# A helical minibinder against ExoI, substitution by substitution

The starting design is a 63-residue minibinder that lays two helices against the succinoglycan biosynthesis protein ExoI from Alphaproteobacteria. All structures and outcomes here come from computational prediction, and none is measured in an assay.

Target sequence: MGHKTPPPQSTARPRQSTIPKQVRPTRKTTAPSATASRPPPKSSNPEVGKKLEGPAYIIDGDSLRIQKTEIRLFGVDAPEINHPYGQKAKWKLLELCKGQRITAEITAIDHFGRAVAKCYLPDGTDVSAEMVRQGHAIDWPRHSGGVYTHLESPGLRKRLWLANARQNGQMFLWQRYEERKAAAKQKREQ

Starting binder sequence: MSESERIRLALDREWQALQRMQAAIIKAHAKYGGIPEVKEAWARYFKIKYELKVRVSLFERAQ

Backbone model:
Amino acid sequence: MGHKTPPPQSTARPRQSTIPKQVRPTRKTTAPSATASRPPPKSSNPEVGKKLEGPAYIIDGDSLRIQKTEIRLFGVDAPEINHPYGQKAKWKLLELCKGQRITAEITAIDHFGRAVAKCYLPDGTDVSAEMVRQGHAIDWPRHSGGVYTHLESPGLRKRLWLANARQNGQMFLWQRYEERKAAAKQKREQ
Amino acid sequence: MSESERIRLALDREWQALQRMQAAIIKAHAKYGGIPEVKEAWARYFKIKYELKVRVSLFERAQ
């Protein structure tokens, strides 16, 4: 009885943009205005619904930069650069995006003005989905609505346990990891 | 202002500073390549970003 069922996400297109209902500032900048007393421009503040296109500069496993805007990948959590598998996650994202024109559809602006976007390869591949499918990120159901959970391989959250810990509010595990890492570094340097 | 709002504004200012640091490092990398100074700048950037993410996660959890 060995039938393989493709993941449910095989339905081809992402669902319509989901704008978080949560407490975010409703805007970071005033709408275009005719008033004369506007404060000086700050750093770029992208807008929900805006699309950015272009080559991507990969920052880490869930962050990239297009046209001078840092983009946080929608709905997923990759290991930090300094955590186990963090460099591999960055390299996978680089491999996916290398030489490609990436389309980023901004779905939210977080508390700090950082853009969260659904990112697509030219063939329509959802980059967040592919990072989870390839075992380099976990779904973040609070932010994605759970759309990537079925793409997680068995054992993924055990392998990416520090990302899982963050989602569970177990930040003491990050702290303990840093303490152990610092201790090991001191031994190596003696 | 509330303690929560004061914390949020402080975190926002720190994220803005990280964006300026990132932009400067990318510009330096484009001009000089992956020289040790650029690699060290990235290391400092990621250390600060990591520490800030911890604080942001704790703040968001407490809301």
């Amino acid at each position: 009885m060995g039938h393989k069922t493709p993941p449910p996400q095989s339905t081809a297109r992402p669902r319509q943009s989901t704008i978080p209902k949560q407490v975010r500032p409703t805007r970071k900048t005033t709408a275009p205005s005719a008033t004369a007393s506007r404060p000086p421009p700050k750093s770029s503040n992208p807008e929900v619904g805006k699309k950015l296109e272009g080559p991507a500069y990969i920052i880490d496993g869930d962050s990239l930069r297009i046209q001078k805007t840092e983009i946080r990948l929608f709905g997923v959590d990759a290991p930090e650069i300094n955590h186990p598998y963090g460099q591999k996650a960055k390299w996978k994202l680089l491999e996916l995006c290398k030489g490609q024109r990436i389309t980023a559809e901004i779905t939210a602006i977080d508390h700090f003005g950082r853009a969260v976007a659904k990112c697509y390869l030219p063939d329509g591949t959802d980059v967040s989905a592919e990072m989870v499918r390839q075992g380099h990120a976990i779904d973040w159901p609070r932010h994605s609505g759970g759309v990537y959970t079925h793409l997680e391989s068995p054992g993924l959250r055990k392998r990416l346990w520090l990302a899982n810990a963050r989602q569970n509010g177990q930040m003491f595990l990050w702290q303990r990891y840093e303490e152990r890492k610092a201790a090991a570094k001191q031994k190596r340097e003696q | 202002m509330s303690e929560s709002e004061r914390i949020r504004l402080a975190l926002d200012r720190e994220w803005q500073a990280l964006q300026r640091m990132q932009a400067a490092i990318i510009k330096a990398h484009a001009k000089y390549g992956g020289i040790p100074e650029v690699k060290e700048a990235w290391a400092r950037y990621f250390k600060i970003k990591y520490e800030l993410k911890v604080r942001v996660s704790l703040f968001e959890r407490a809301q």

At one end of the interface, binder residues Leu11, Asp12 and Trp15 of the first helix and Val56 of the second gather around the target's loop residue Phe112. Binder Gln22, Ile26, Trp42, Tyr45 and Phe46 cover a strand surface bearing target Tyr57 and Ile59. Binder Lys49 forms salt bridges with target Asp60 and Glu70, and binder Lys53 with target Glu80. The later turns of the second helix meet the target's helical residues Met171 and Trp174.

Each step is made from, and compared with, the best design so far, called the reference.

## Step 1: L11R

L11R, in the first helix, is expected to hurt severely. The original leucine rests against target Phe112, whereas the arginine variant cannot be placed reliably, so its contacts are unknown. A charged group is probably a poor replacement for hydrocarbon beside this ring. The starting design remains the reference.

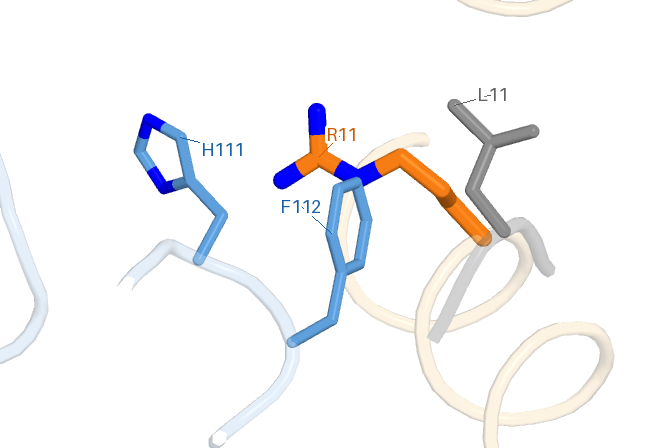
L11R overlaid on the earlier pose, with the old side chain gray, the new one orange, and target His111 and Phe112 blue. Here and below, any dashes link polar atoms that lie close in one sampled model; some don't hold up in repeat predictions, and the text doesn't count them.

## Step 2: Y45W and Y50I

Together, Y45W and Y50I in the second helix underperform badly in silico and are dropped. In the reference, binder Tyr45 touches target Ile59, while binder Tyr50 lies among target Glu80, Asn82, His83, Trp174 and Glu178. No dependable arrangement emerges for the variant. Either the bulkier tryptophan or the branched isoleucine might fit poorly, but their effects cannot be separated.

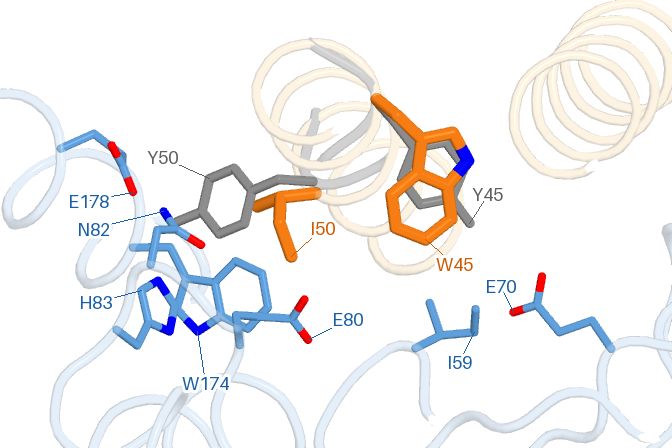
Y45W and Y50I overlaid on the earlier pose, with target Ile59, Glu80, His83 and Trp174.

## Step 3: V56Y

A large loss is also expected from V56Y, so valine stays. This second-helix residue sits against target Phe112, and with tyrosine in its place the binder's position becomes uncertain. The space around the target ring may be too tight for a large side chain from this direction.

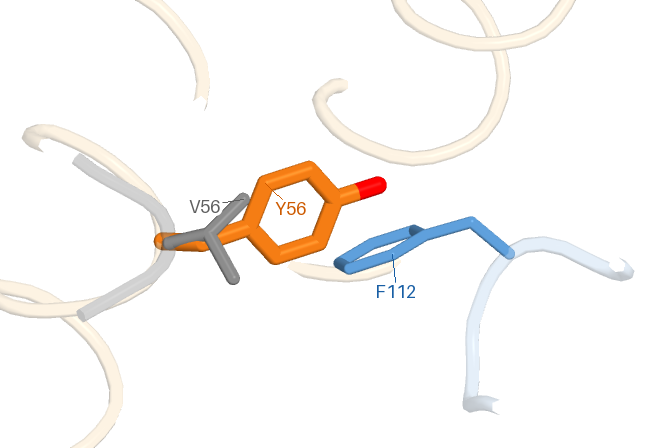
V56Y overlaid on the earlier pose beside target Phe112.

## Step 4: H29E and R61L

The combination of H29E and R61L outperforms the reference in silico, and both are carried forward. In the first helix, His29 only grazes target Tyr57, whereas Glu29 hydrogen-bonds to it. Near the binder's C terminus, Leu61 takes over arginine's contact with target Gly169. The binder shifts, and its Val54 loses target Met171. The new hydrogen bond or the nonpolar leucine could account for the gain, but neither is tested alone.

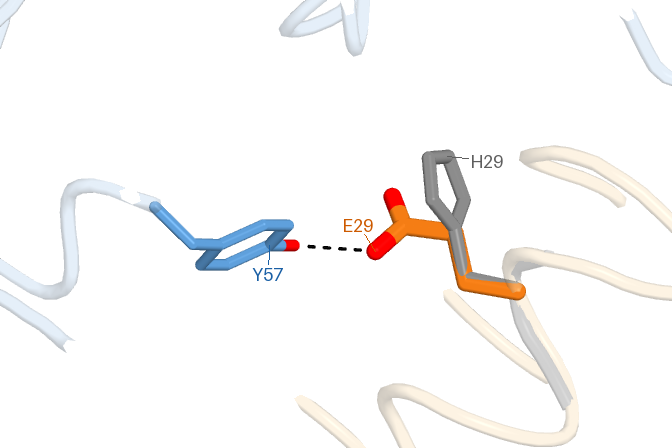
H29E beside target Tyr57, with the old binder overlaid on the new pose.

## Step 5: Y50A

Y50A performs about as well as the reference in silico and is not retained. Binder Tyr50 makes broad contact and hydrogen-bonds to target His83 and Glu178, while alanine merely brushes target Asn82 and Trp174. Rearrangement may compensate: binder Phe46 reaches target Asp60 and binder Lys53 reaches target Trp174, although other contacts lapse, including the salt bridge from binder Lys49 to target Glu70. A well-connected residue can still be dispensable.

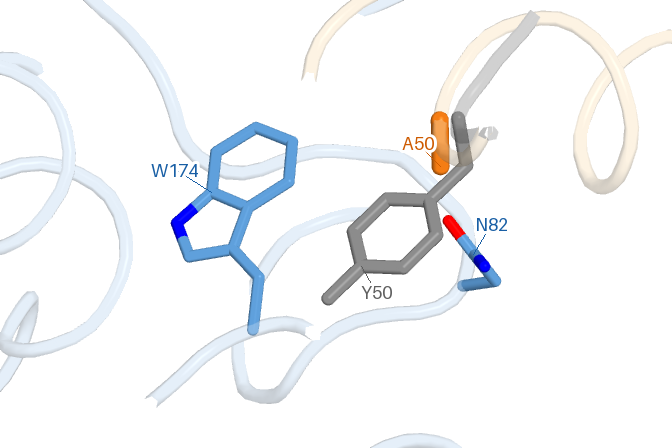
Y50A with target Asn82 and Trp174, in the new pose.

## Step 6: W42F

Little change is expected from W42F, in the second helix. Tryptophan touches target Gln16 and Tyr57 in the reference, and phenylalanine keeps the Tyr57 contact. Elsewhere, binder Ser57 trades packing against target Arg166 for a hydrogen bond. A smaller aromatic ring seems sufficient, though the reference keeps Trp42.

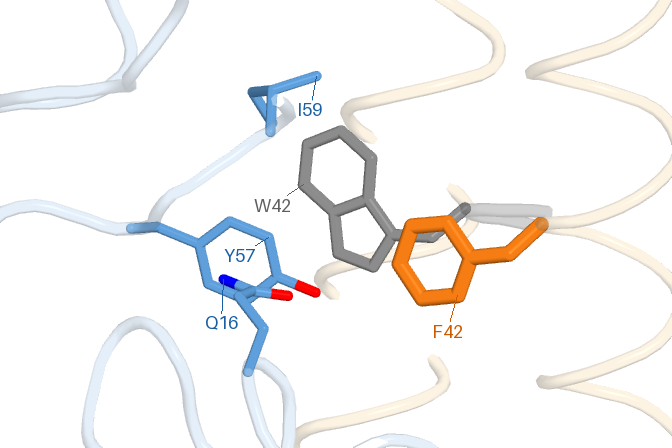
W42F with target Gln16, Tyr57 and Ile59.

## Step 7: Q22S and E29L

The first-helix pair Q22S and E29L comes out level in silico and is set aside. Binder Ser22 preserves glutamine's hydrogen bond to target Glu70 but no longer reaches target Ile59 or Arg65. Binder Leu29 leans against target Tyr57 where glutamate made a hydrogen bond. Meanwhile, binder Lys49 exchanges its salt bridge to target Glu70 for a hydrogen bond to target Ser63. These gains and losses may balance.

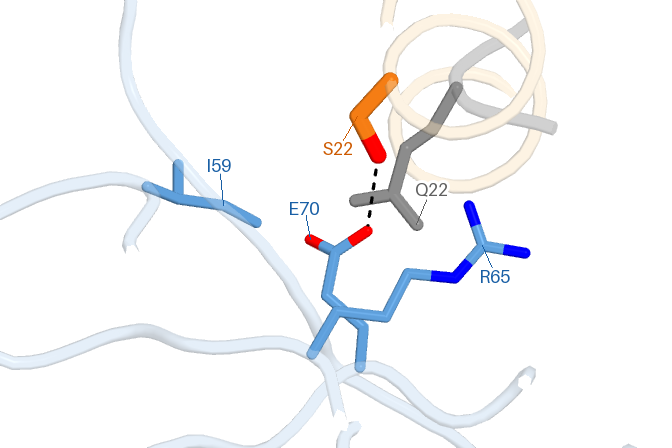
Q22S with target Ile59, Arg65 and Glu70.

## Step 8: V54Y

V54Y is expected neither to help nor to hurt. At this second-helix position, valine touches target Trp174; tyrosine also reaches target Met171 and Gln175, hydrogen-bonding to the latter. There appears to be room for a ring here, unlike at binder position 56, but the added contacts bring no clear benefit and valine remains.

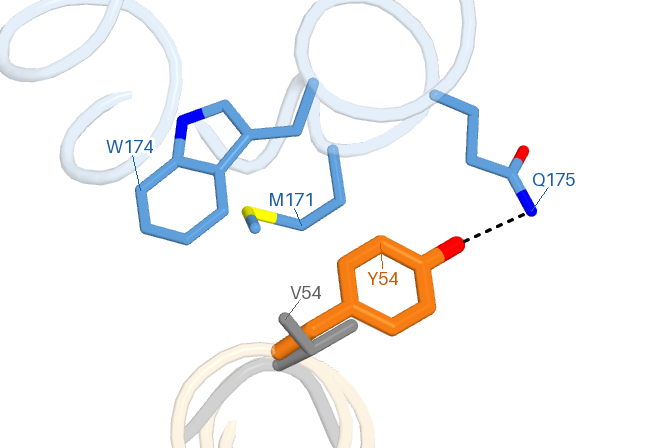
V54Y with target Met171, Trp174 and Gln175.

## Step 9: Y50F

With Y50F, predicted performance is essentially unchanged, and the reference stands. Phenylalanine keeps the ring's packing but lacks the hydroxyl, and the hydrogen bonds to target His83 and Glu178 disappear. As with alanine, this suggests that they contribute little overall, perhaps because they only replace bonds to water.

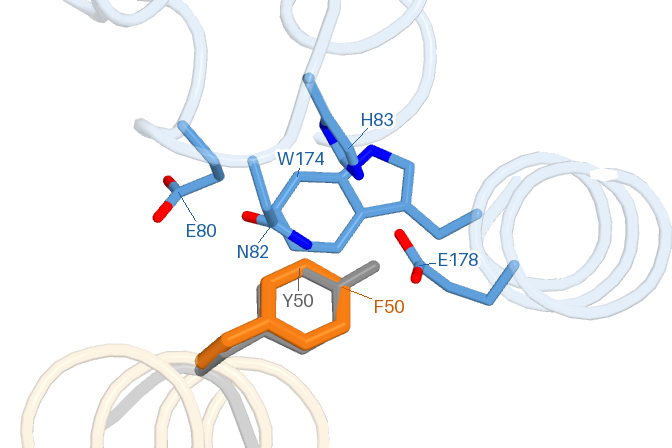
Y50F with target Glu80, Asn82, His83, Trp174 and Glu178.

## Step 10: F59W

F59W, late in the second helix, is expected to help and enters the reference. Phenylalanine has no persistent contact with the target, whereas tryptophan lies against target His111 and Phe112 in an adjusted pose. The larger indole probably spans a gap that the phenyl ring cannot, extending the binder's cover of this aromatic loop.

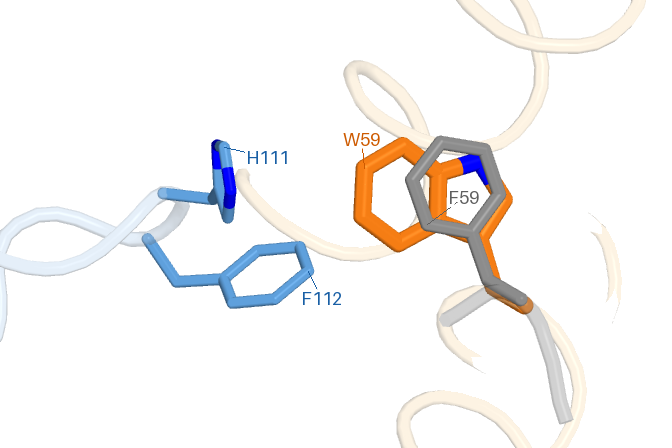
F59W with target His111 and Phe112.

## Step 11: W59S

W59S underperforms in silico, so tryptophan is kept. Serine gives up the contacts with target His111 and Phe112. The first helix is affected too: binder Arg8 loses its hydrogen bond to the His111 backbone and its contact with Phe112, and binder Gln16 loses its bond to the Phe112 backbone. The indole may therefore help seat both helices against the loop.

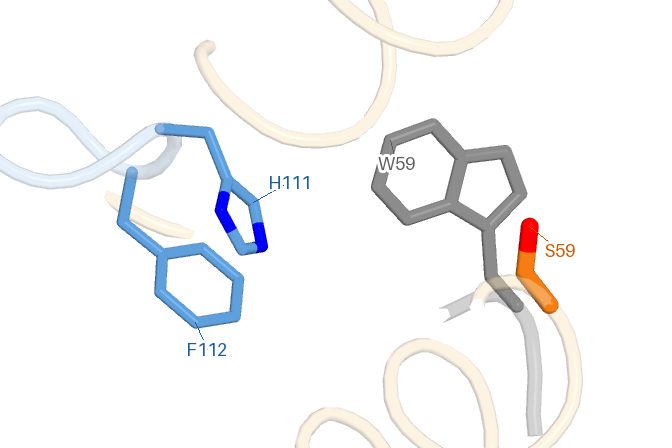
W59S with target His111 and Phe112.

## Step 12: E29G

E29G makes little difference in silico and is not adopted. Glycine loses the hydrogen bond to target Tyr57 and forms no lasting contact in its place. That bond thus seems dispensable in this reference, which cautions against crediting it with the gain in step 4.

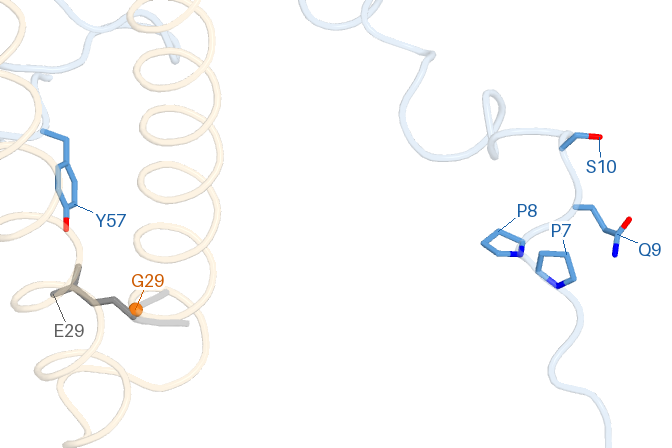
E29G with target Tyr57 and the segment from Pro7 to Ser10.

## Step 13: L61F

The L61F variant roughly matches the reference in silico. Like leucine, phenylalanine contacts target Gly169, and it adds neighboring Asn168. This loop apparently accommodates a larger nonpolar group without rewarding it, and leucine stays.

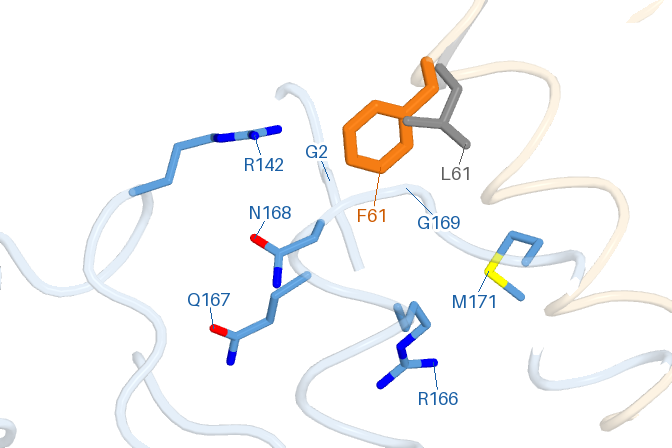
L61F with target residues including Arg166, Asn168, Gly169 and Met171.

## Step 14: A30M and W59V

Combining A30M with W59V is expected to hurt, and neither is kept. In the first helix, Ala30 has no regular partner, and methionine only skims target Arg24. Binder Val59 loses tryptophan's contacts with target His111 and Phe112, and binder Arg8 again releases that loop. The resemblance to W59S points toward the missing indole, although methionine may also contribute.

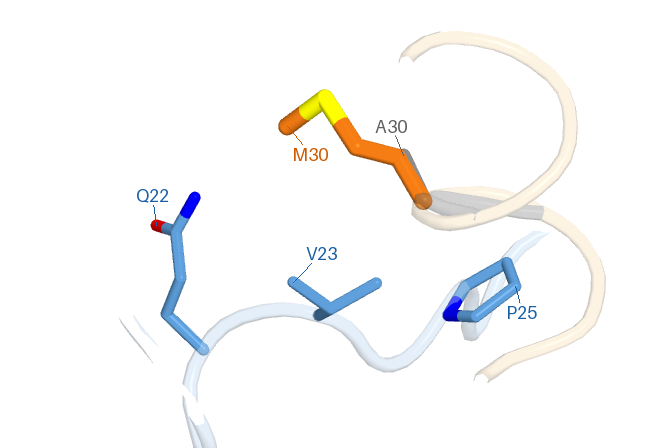
A30M with target Gln22, Val23 and Pro25, in the new pose.

## Step 15: S57E

S57E, in the second helix, underperforms the reference in silico and is discarded. Glutamate keeps serine's contact with target Met171 and forms a salt bridge with target Arg166. However, the binder shifts and its Trp59 parts from target Phe112. The charge pair may be worth less than the aromatic packing lost with it.

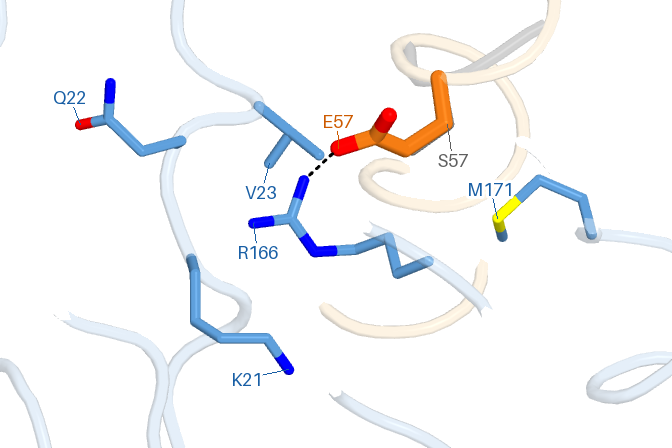
S57E with target residues including Arg166 and Met171, in the new pose.

## Step 16: D12K

The first-helix charge reversal D12K outperforms the reference in silico and is carried forward. Both aspartate and lysine touch target Phe112, and binder Gln16 loses its hydrogen bond to that residue's backbone, so the contacts do not explain the gain. Lysine's greater helix propensity, or its long-range attraction to the site's acidic residues, might contribute.

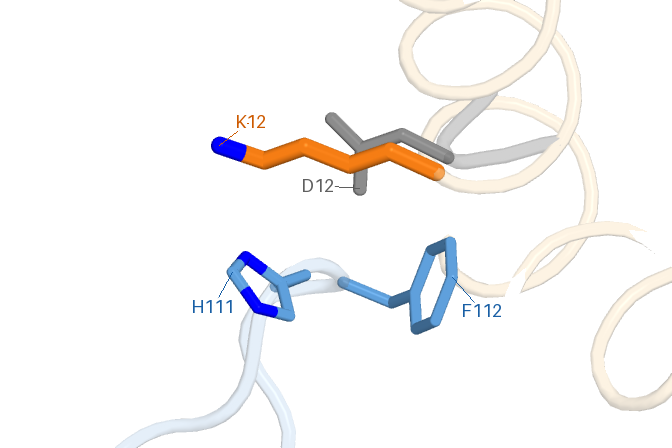
D12K with target His111 and Phe112.

## Step 17: L61I

L61I is expected to be neutral, leaving the reference as it is. Isoleucine meets target Gly169 just as leucine does. Taken with the phenylalanine variant, this suggests that the exact shape of a nonpolar side chain matters little here.

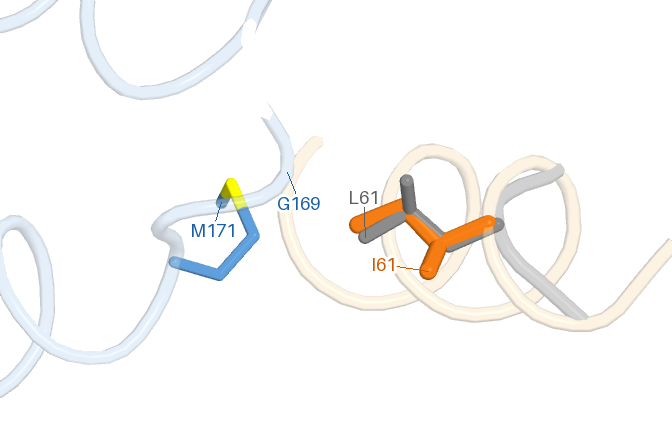
L61I with target Gly169 and Met171.

## Step 18: K53Q

K53Q, in the second helix, is on a par with the reference in silico, and lysine is retained. Binder Lys53 forms a salt bridge with target Glu80 but also lies close to the positive target Arg166. Glutamine has only glancing contact with these residues and target Arg114, and binder Tyr45 loses target Ile59. Removing an attraction and a repulsion together may leave little net effect.

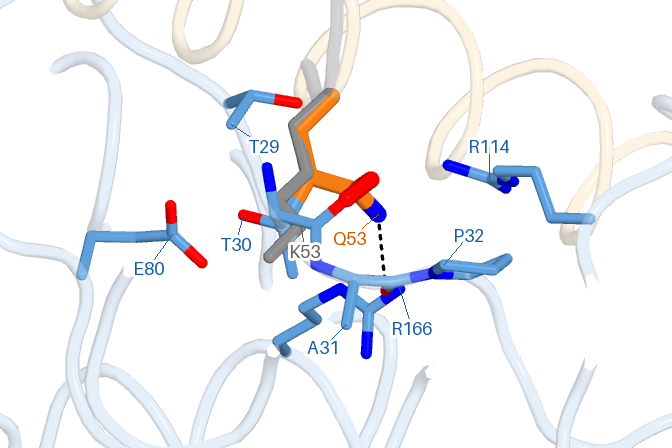
K53Q with target residues including Glu80, Arg114 and Arg166, in the new pose.

## The resulting design

The best design overall is the one from step 16, carrying D12K, H29E, F59W and R61L. It outperforms the start by a wide margin in silico, and its interface is predicted with confidence.

Final binder sequence: MSESERIRLALKREWQALQRMQAAIIKAEAKYGGIPEVKEAWARYFKIKYELKVRVSLWELAQ

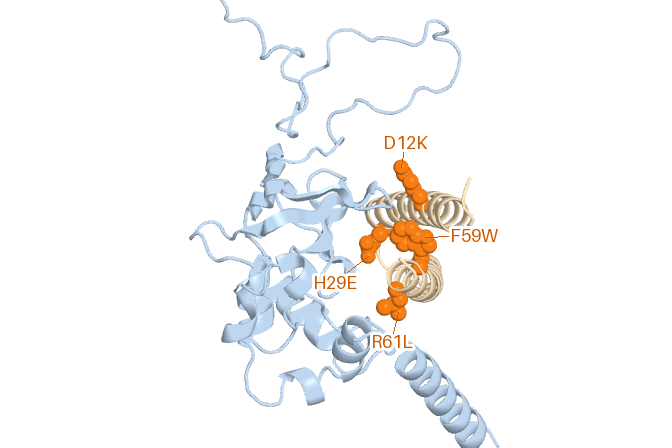
The final complex, with the target pale blue, the binder pale orange and the side chains that differ from the start as orange spheres.

## What ExoI asks of a binder

The predictions favor, above all, a close fit around target His111 and Phe112. On the binder, this means leucine at 11, compact valine at 56 and tryptophan at 59, with Arg8 alongside and lysine preferred to aspartate at 12.

The modelled interface also rests on binder Ile26 and aromatic residues at 42, 45 and 46 over target Tyr57 and Ile59. Binder Gln19 and Lys49 offer polar partners to target Glu70, and binder Ser57 and Leu58 cover target Met171. Most of these positions are not varied alone, so their preferences are less certain. Binder Glu29 and Leu61 are favored as a pair, yet each tolerates replacement, as do positions 42, 50, 53 and 54 in the single substitutions tried.

The predictions disfavor arginine at binder position 11, tyrosine at 56, a small residue at 59, glutamate at 57, and Y45W combined with Y50I. Extra hydrogen bonds or salt bridges bring no assured gain, particularly when they come at the expense of packing around target Phe112.